# Tuning an antibody Fv against a bacterial MFS transporter permease

Target sequence: MREIVIPKEQAVFRMDRFGFWYNDGGRFEHKKIIDYFNISIRRDEQGYFVEQITEDVREKVYFDYEDTPLFAIDVHIAEHIRVFLNTRKTLRLSPGNLFVQQDNLYMTVGDERIKFSDRAMLKLAACMDHDGESYCFLVDGKRYVLPER

Starting Fv: VH: EVQLQESGPSLVKPSQTLSLTCSVTGDSLTSNQASWIRKFPGNKLEYMGYIFAVTFIVYHPSLKSRISITRDTSKNQYYLQLNSVTTEDTATYYCAREFGQYWGQGTSVTVSS VL: DIVLTQSPATLSVTPGDSVSLSCRASQSIDDDLHWYQQKSHESPRLLIKYTTRLMSGIPSRFSGSGSGTDFTLSINSVETEDFGMYFCQQSGGFIFTFGGGTKLEIK

Predicted complex (target, then binder):
């Protein structure tokens, strides 16, 4: 299989701190293309890239990103809290891996960080509290003080 | 300001390959959308295909076996290649960019013996 | 393939009339419908993207409405410069298609 690589120093598109994609023509607007880019995010030791595999070609296009390219875009609260990523991966929320930075909620997974969107934060509102000093996460009758980084 | 200009033959024989060039000024081709659209006799438009980003390419299914859209960023040009043409490929061919925001003037191509 | 059906095929009007042009999709495309104008010997011109978003430089007498499968381009008080062909185009999937067009002509 042939491999085409566009390295990060030659990046032709970027993702901003809110998870929007851009190229030289501006913000991406087409929903199906945006979904395709989000689903195609991959990572290796060189960073994050968009991957396309055709019949005999693997394309790896590294891109610029302002924060993290991984976003929790939705959550579902049931027996466990499920977190849905822009990449269409699903994770179980781990309260011990949550932290706050500049009033944004993040979850650590290995050496990656996932940023919660405003919509996902709104759905978690009943699980969030602030005691005047720190943000706290409330689940299963337990209270987790969230680190501020 | 973005400007597009099509160039290529106005007459092509059946079974041959139609090759067209779109020359772009005022913008970079590296990541912006680039497309080919044609207008048949009788005012019917067909979105033939487009390239977006580096190699994200979409072709109309009826053309997928014989169409190729490519680019050369060093020349700021992109290309249409349509193999095995028939008289049904007679049309005015347009290059367009940014999902239809910018258009070339069009070039008339006749497929005839 | 998403098929777009435009009606009527021809619409004859007097300047000053208000008109509506119809575009129907064979399946739901949310708001992913765009309108173009093409006058004789000119390239198409994008008027409206995403059903209702008027492009810069397009007169406010043009407007779009609809969703799902049923879409309308409206021209409030047609002017002589408005005569020509009008096409809808969808981007609800990766394969983009055009409608068959409506010819707006002087009565």
């Amino acid at each position: 299989m042939r491999e085409i690589v566009i390295p990060k120093e030659q990046a032709v598109f970027r993702m901003d701190r809110f998870g929007f994609w851009y190229n030289d023509g501006g913000r991406f607007e087409h929903k199906k293309i945006i979904d395709y880019f989000n689903i195609s995010i991959r990572r290796d030791e060189q960073g994050y890239f968009v991957e396309q595999i055709t019949e005999d070609v693997r394309e790896k296009v590294y891109f610029d990103y302002e924060d993290t390219p991984l976003f929790a875009i939705d959550v579902h609260i049931a027996e466990h809290i499920r977190v849905f990523l822009n990449t269409r991966k699903t994770l179980r929320l781990s309260p011990g891996n949550l932290f706050v930075q500049q009033d944004n909620l993040y979850m650590t997974v290995g050496d990656e960080r996932i940023k919660f969107s405003d919509r996902a934060m709104l759905k978690l509102a009943a699980c969030m509290d602030h005691d005047g000093e720190s943000y706290c996460f409330l689940v299963d009758g337990k209270r987790y003080v969230l680190p501020e980084r | 300001e973005v400007q597009l200009q099509e160039s290529g033959p106005s007459l092509v024989k059946p079974s041959q390959t139609l090759s067209l060039t779109c020359s772009v000024t005022g913008d970079s081709l590296t990541s912006n959308q680039a497309s080919w659209i044609r207008k048949f006799p009788g005012n019917k438009l067909e979105y033939m295909g487009y390239i977006f980003a580096v190699t994200f390419i979409v072709y109309h299914p009826s053309l997928k076996s014989r169409i190729s859209i490519t680019r050369d960023t060093s020349k700021n040009q992109y290309y249409l290649q349509l193999n095995s043409v028939t008289t049904e490929d007679t049309a005015t061919y347009y290059c367009a960019r940014e999902f239809g925001q910018y258009w070339g003037q069009g070039t008339s191509v006749t497929v005839s013996s | 393939d998403i098929v777009l059906t435009q009606s009527p095929a021809t619409l004859s009007v007097t300047p000053g009339d208000s008109v509506s042009l119809s575009c129907r999709a064979s399946q739901s495309i949310d708001d992913d419908l765009h309108w173009y104008q093409q006058k004789s010997h000119e390239s198409p011109r994008l008027l409206i993207k995403y059903t209702t978003r008027l492009m810069s430089g397009i007169p406010s007498r043009f407007s779009g409405s609809g969703s799902g499968t049923d879409f309308t381009l409206s021209i409030n008080s047609v002017e002589t410069e408005d005569f020509g062909m009008y096409f809808c185009q969808q981007s609800g999937g990766f394969i983009f298609t055009f409608g068959g067009g409506t010819k707006l002509e002087i009565k």

All structures and binding outcomes here were computed, and none came from an experiment. Numbering is sequential along each chain. Antibody residues carry VH or VL, and all others belong to the target.

In the starting model, the heavy chain's H2 loop covered a hydrophobic target patch including Phe13, Phe28, Ile33, Tyr36 and Phe37, while H1 lay along Val12 and the Asn23–Gly25 loop. H3 and L3 met around Ile33. The light chain also supplied salt bridges to Glu29 and Lys31. Each variant was built on the best design so far, called the parent sequence, and compared with it.

## VH Val54→Pro + VH Phe99→Met

This variant ranked far lower than the start. VH Val54 had rested against Ile6, Glu59 and Val61, and VH Phe99 against His30 and Ile33, but the variant could not be placed reliably. Proline may have distorted H2, or flexible methionine may have been a poor substitute for a ring.

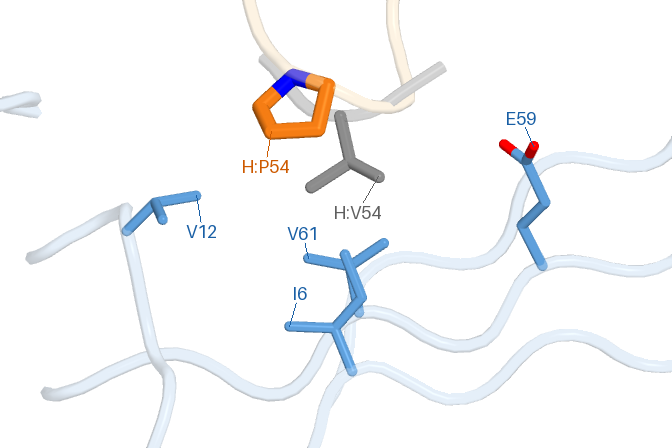
VH Val54→Pro near target Ile6, Glu59 and Val61, with the old side chain gray, the new one orange and target residues blue. Throughout, dashed lines are the polar contacts of just the one model drawn; some don't hold up in repeat predictions, and the text doesn't count them.

## VH Phe52→Leu + VL Gly92→Tyr

These swaps were predicted to diminish binding. VH Phe52 had spanned Phe28, Ile33 and Phe37, whereas leucine reached only Phe37, which also lost its contact with VH Ala53. VL Tyr92 just grazed Lys32, as glycine had. Thinner hydrophobic packing was the likely cost.

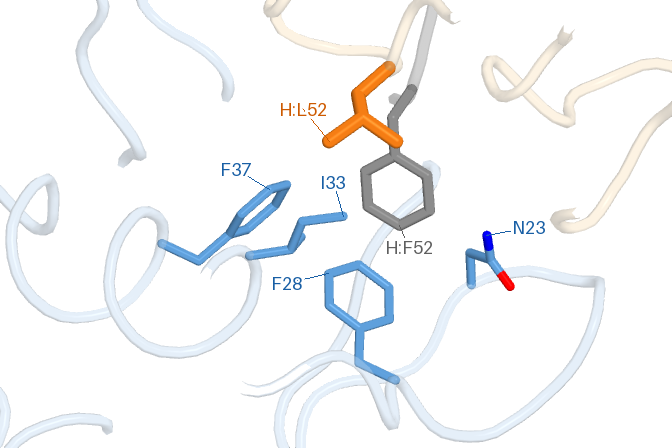
VH Phe52→Leu beside target Phe28, Ile33 and Phe37.

## VH Ser28→Ala + VL Asp32→Glu

The pair ranked worse. VL Asp32 had formed a salt bridge with Lys31, while the longer glutamate lay against that residue and hydrogen-bonded to its backbone. Keeping the charge did not keep the ion pair. VH Ala28 also gave up serine's faint contact with Asp24.

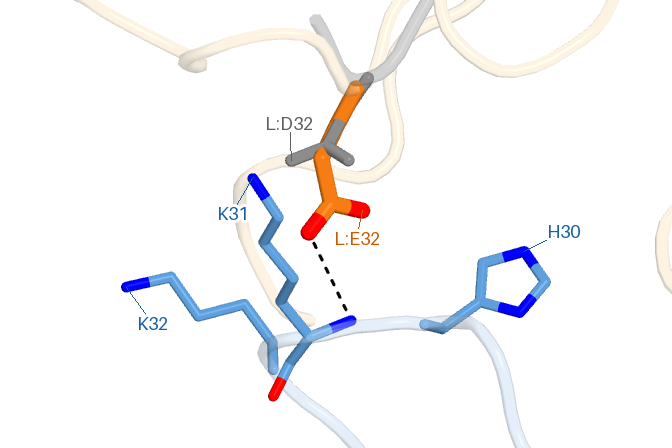
VL Asp32→Glu beside target Lys31.

## VH Phe99→Tyr + VL Arg53→Phe

Together these were expected to reduce affinity sharply, and no dependable complex emerged. Removing VL Arg53 took away a salt-bridge partner for Glu29. Tyrosine also added a hydroxyl where VH Phe99 had met His30 and Ile33, so either swap could have been responsible.

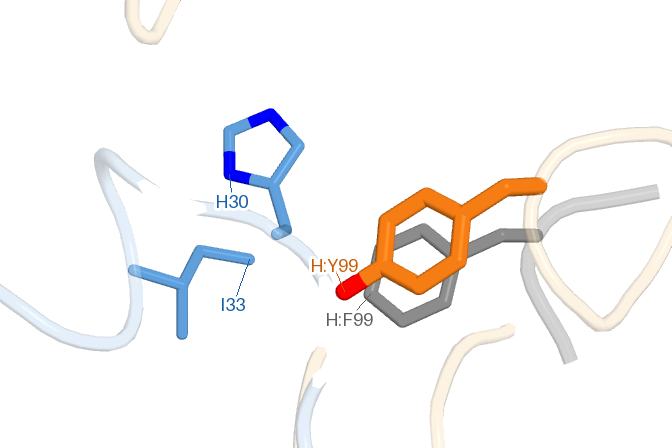
VH Phe99→Tyr next to target His30 and Ile33.

## VL Gly92→Arg + VL Phe94→Val

This L3 variant ranked much lower, with its docking uncertain. VL Phe94 had covered Lys32 and Ile33, which valine was perhaps too short to do. The new arginine could also have been repelled by Lys32.

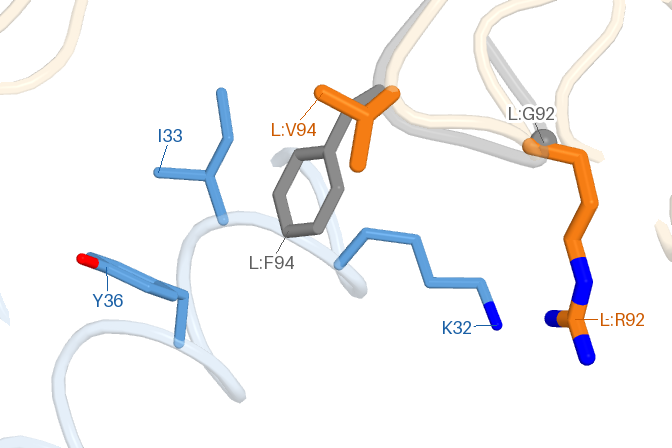
VL Gly92→Arg + VL Phe94→Val laid onto the parent's pose, near target Lys32, Ile33 and Tyr36.

## VH Asn32→Gly + VH Glu98→His

These swaps were predicted to boost binding, and both entered the parent sequence. VH Asn32 had touched Asp24 and hydrogen-bonded to the Gly25 backbone. Glycine instead bonded to Asp24 through its own backbone, and VH His98 settled against Gly25, which glutamate had only brushed.

VH Thr30 gained hydrogen bonds to Asp24 and VH Ser31 reached Phe13, although VH Ala53 lost Phe37 and VH Phe99 lost His30. Less bulk and less negative charge plausibly let H1 fit the acidic loop better.

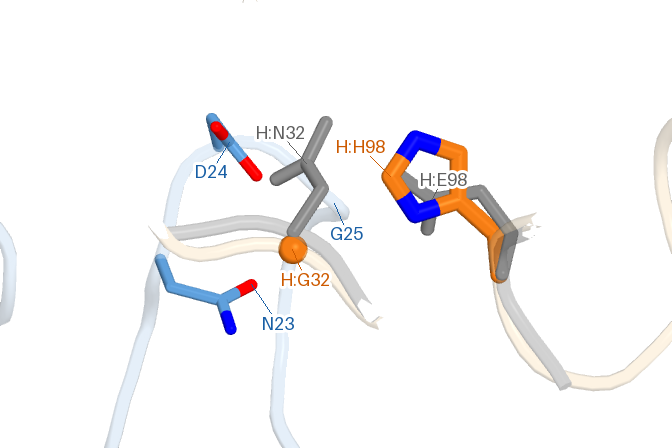
VH Asn32→Gly + VH Glu98→His along target Asn23, Asp24 and Gly25.

## VH Phe52→Leu + VL Gly93→Glu

Against the new parent sequence, this variant ranked far worse and had no credible binding mode. Leucine again shortened the side chain serving the hydrophobic patch. VL Gly93 had made a backbone hydrogen bond to His30, which adding a side chain may have disturbed.

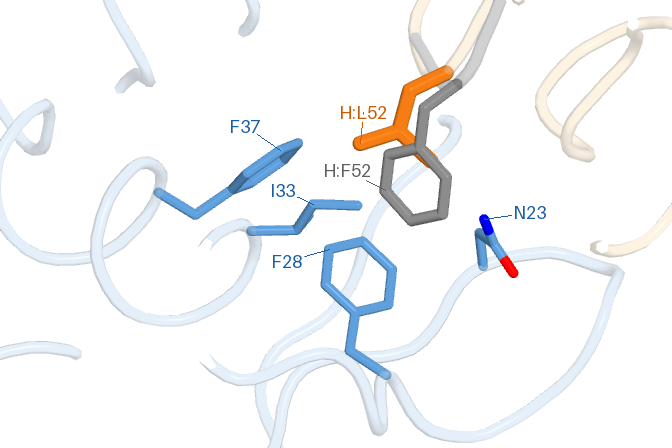
VH Phe52→Leu among target Asn23, Phe28, Ile33 and Phe37.

## VL Lys49→Thr + VL Tyr50→Glu

The combination was expected to hurt badly. VL Lys49 had paired with the charge of Glu29, and VL Tyr50 had leaned on that residue and bonded to its backbone. The new pose was unreliable, but removing a base and adding an acid beside Glu29 suggested repulsion.

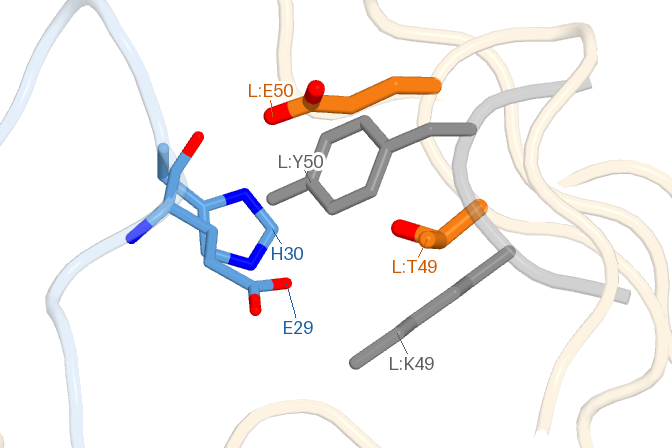
VL Lys49→Thr + VL Tyr50→Glu near target Glu29 and His30.

## VH Ser28→Trp + VL Gly92→Tyr

These swaps left the ranking essentially unchanged and were not kept. Tryptophan only skimmed Asp24, like serine, and tyrosine added a faint touch of His30 to glycine's brush with Lys32. This tolerance pointed to VH Phe52→Leu as the likelier culprit when it accompanied the same tyrosine earlier.

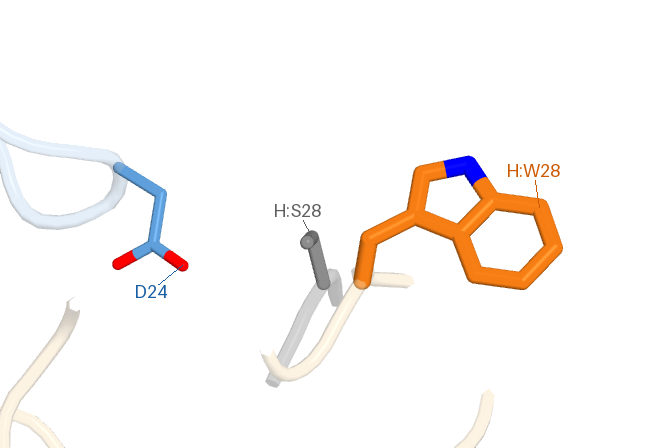
VH Ser28→Trp beside target Asp24.

## VH Val54→Lys + VL Gly93→Gln

Binding was predicted to diminish greatly, and the model found no convincing placement. Lysine put a charge where VH Val54 had met hydrophobic Ile6. Glutamine may have restricted the L3 backbone that had bonded to His30.

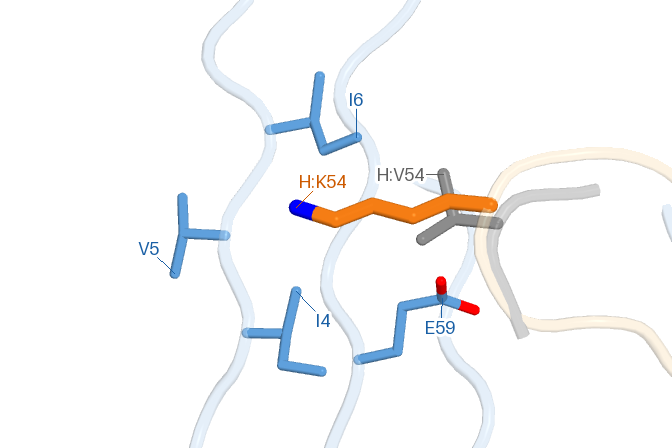
VH Val54→Lys laid onto the parent's pose, near target Ile4, Val5, Ile6 and Glu59.

## VL Ser91→Gln + VL Phe96→Tyr

This variant ranked lower. VL Tyr96 kept the ring contact with His30 and added a hydrogen bond, and VH Phe99 regained His30. However, VL Gln91 merely rested on His30 where serine had made a backbone hydrogen bond, and the bond from VL Gly93 vanished too. Those backbone bonds apparently outweighed the gains.

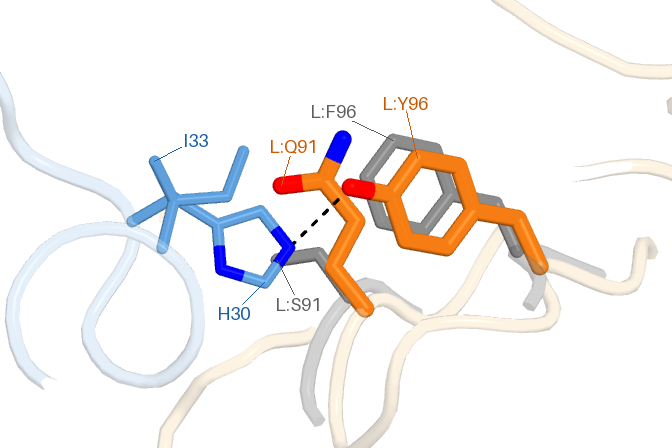
VL Ser91→Gln + VL Phe96→Tyr around target His30 and Ile33.

## VH Gly32→Ser + VH Val54→Lys

The two swaps were expected to reduce affinity substantially, and the contacts could not be resolved. VH Gly32 had bonded to Asp24, and VH Val54 had touched Ile6. Lysine had already featured in a large drop, making it a suspect without clearing serine.

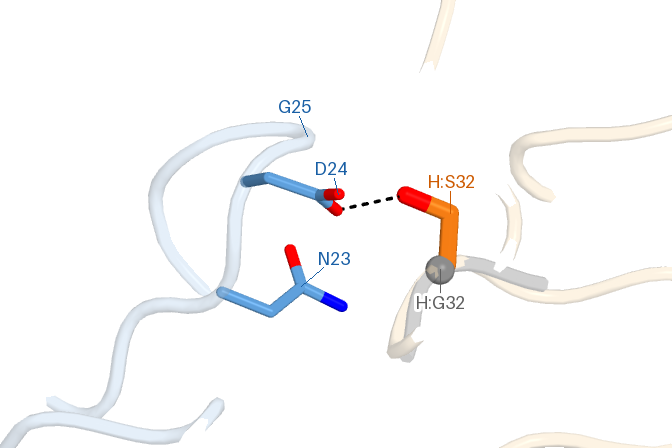
VH Gly32→Ser next to target Asn23, Asp24 and Gly25.

## VH Val54→Gly + VH His98→Tyr

This pair ranked far lower, without a trustworthy structure. Glycine removed the side chain that had contacted Ile6, while tyrosine may have been too large for the space histidine had occupied against Gly25.

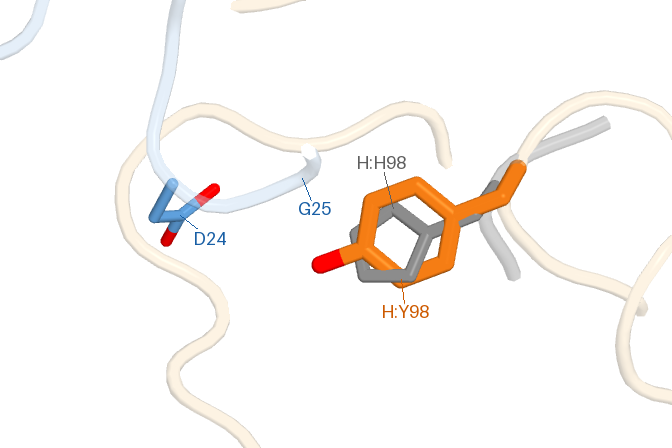
VH His98→Tyr near target Asp24 and Gly25.

## VH Arg97→His + VL Gly93→Leu

These changes were expected to hurt considerably, and the Fv's position became uncertain. VH Arg97 had only brushed Asp24, though its charge may have helped there. VL Gly93, the backbone partner of His30, had now been replaced by acidic, polar and hydrophobic residues, always in variants that fell steeply.

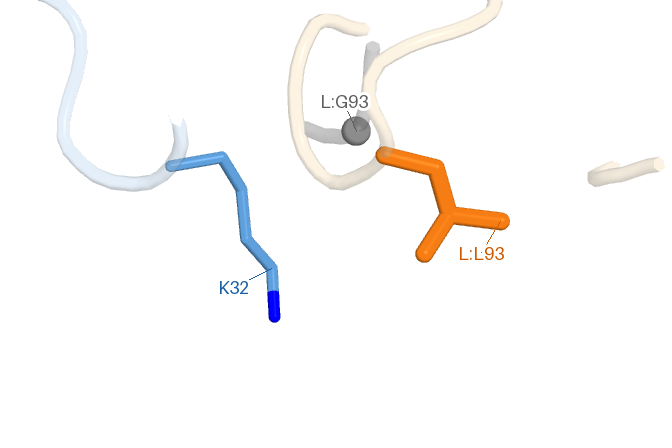
VL Gly93→Leu beside target Lys32.

## VH Thr30→Arg + VH Gln33→Glu

This variant ranked higher and became the parent sequence. VH Arg30 gave up threonine's side-chain hydrogen bond to Asp24 but kept the backbone one, and it reached Val12 and the Gln10 backbone. VH Ala53 recovered Phe37, while VH Ser31 lost Phe13. Arginine's length probably helped. Neither residue at VH 33 touched the target steadily, so the contacts did not explain that swap's role.

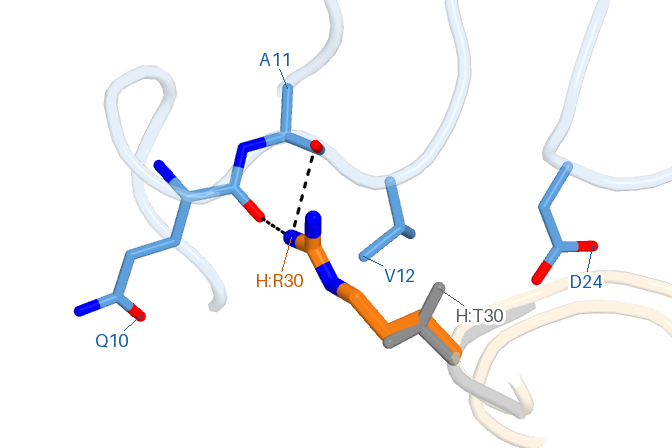
VH Thr30→Arg near target Gln10, Ala11, Val12 and Asp24.

## VH Gly32→Ala + VL Tyr50→Phe

These swaps were expected to enhance affinity, and both were kept. VH Ala32 nestled against Asp24 in place of glycine's backbone bond. VL Phe50 lost tyrosine's bond to the Glu29 backbone but lay across both Glu29 and His30.

VH Arg30 traded its Gln10 and Asp24 hydrogen bonds for a salt bridge with Asp24. VH Ser31 also bonded to Asp24, VH Ser28 lost its packing there, and VL Phe94 reached Tyr36. The benefit may have come from this wider rearrangement.

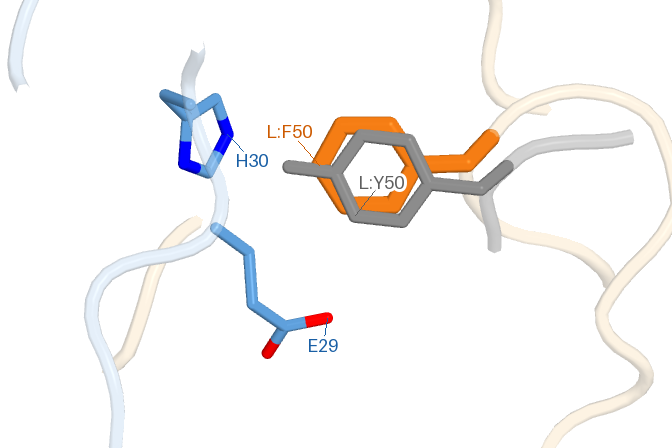
VL Tyr50→Phe beside target Glu29 and His30.

## The resulting design

The last variant was the best overall, ranking far higher than the start with a confidently modelled interface. It carried VH Thr30→Arg + VH Asn32→Ala + VH Gln33→Glu + VH Glu98→His + VL Tyr50→Phe.

Final Fv: VH: EVQLQESGPSLVKPSQTLSLTCSVTGDSLRSAEASWIRKFPGNKLEYMGYIFAVTFIVYHPSLKSRISITRDTSKNQYYLQLNSVTTEDTATYYCARHFGQYWGQGTSVTVSS VL: DIVLTQSPATLSVTPGDSVSLSCRASQSIDDDLHWYQQKSHESPRLLIKFTTRLMSGIPSRFSGSGSGTDFTLSINSVETEDFGMYFCQQSGGFIFTFGGGTKLEIK

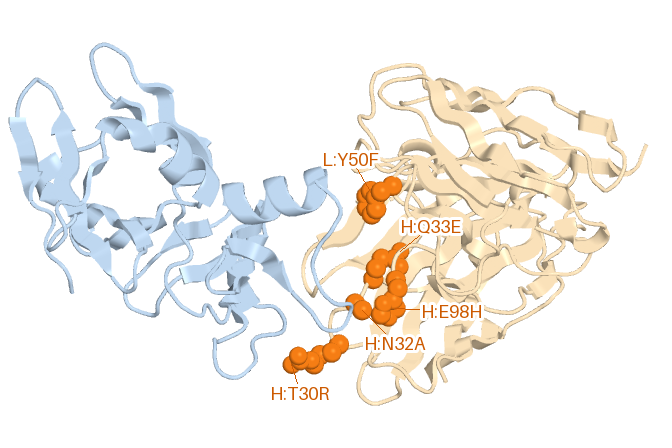
The whole final complex, with the target pale blue, the binder pale orange and side chains that differ from the start as orange spheres.

## What this target wants

The predictions favored aromatic cover around target Ile33, supplied by phenylalanines at VH 52, VH 56, VH 99 and VL 94, with compact, hydrophobic VH Val54 against Ile6. They also favored matched charges: VL aspartates 30–32 around Lys31, VL Lys49 and VL Arg53 at Glu29, and VH Arg30 at Asp24. A small residue at VH 32, histidine at VH 98 and a ring at VL 50 completed the preferred fit.

The changes to avoid were shrinking the aromatics, breaking the salt bridges, putting proline, glycine or lysine at VH 54, and replacing VL Ser91 or VL Gly93 near His30. Extra bulk at VH 28 and VL 92 brought no predicted gain. Because every variant carried two swaps, these single-position preferences remain inferences.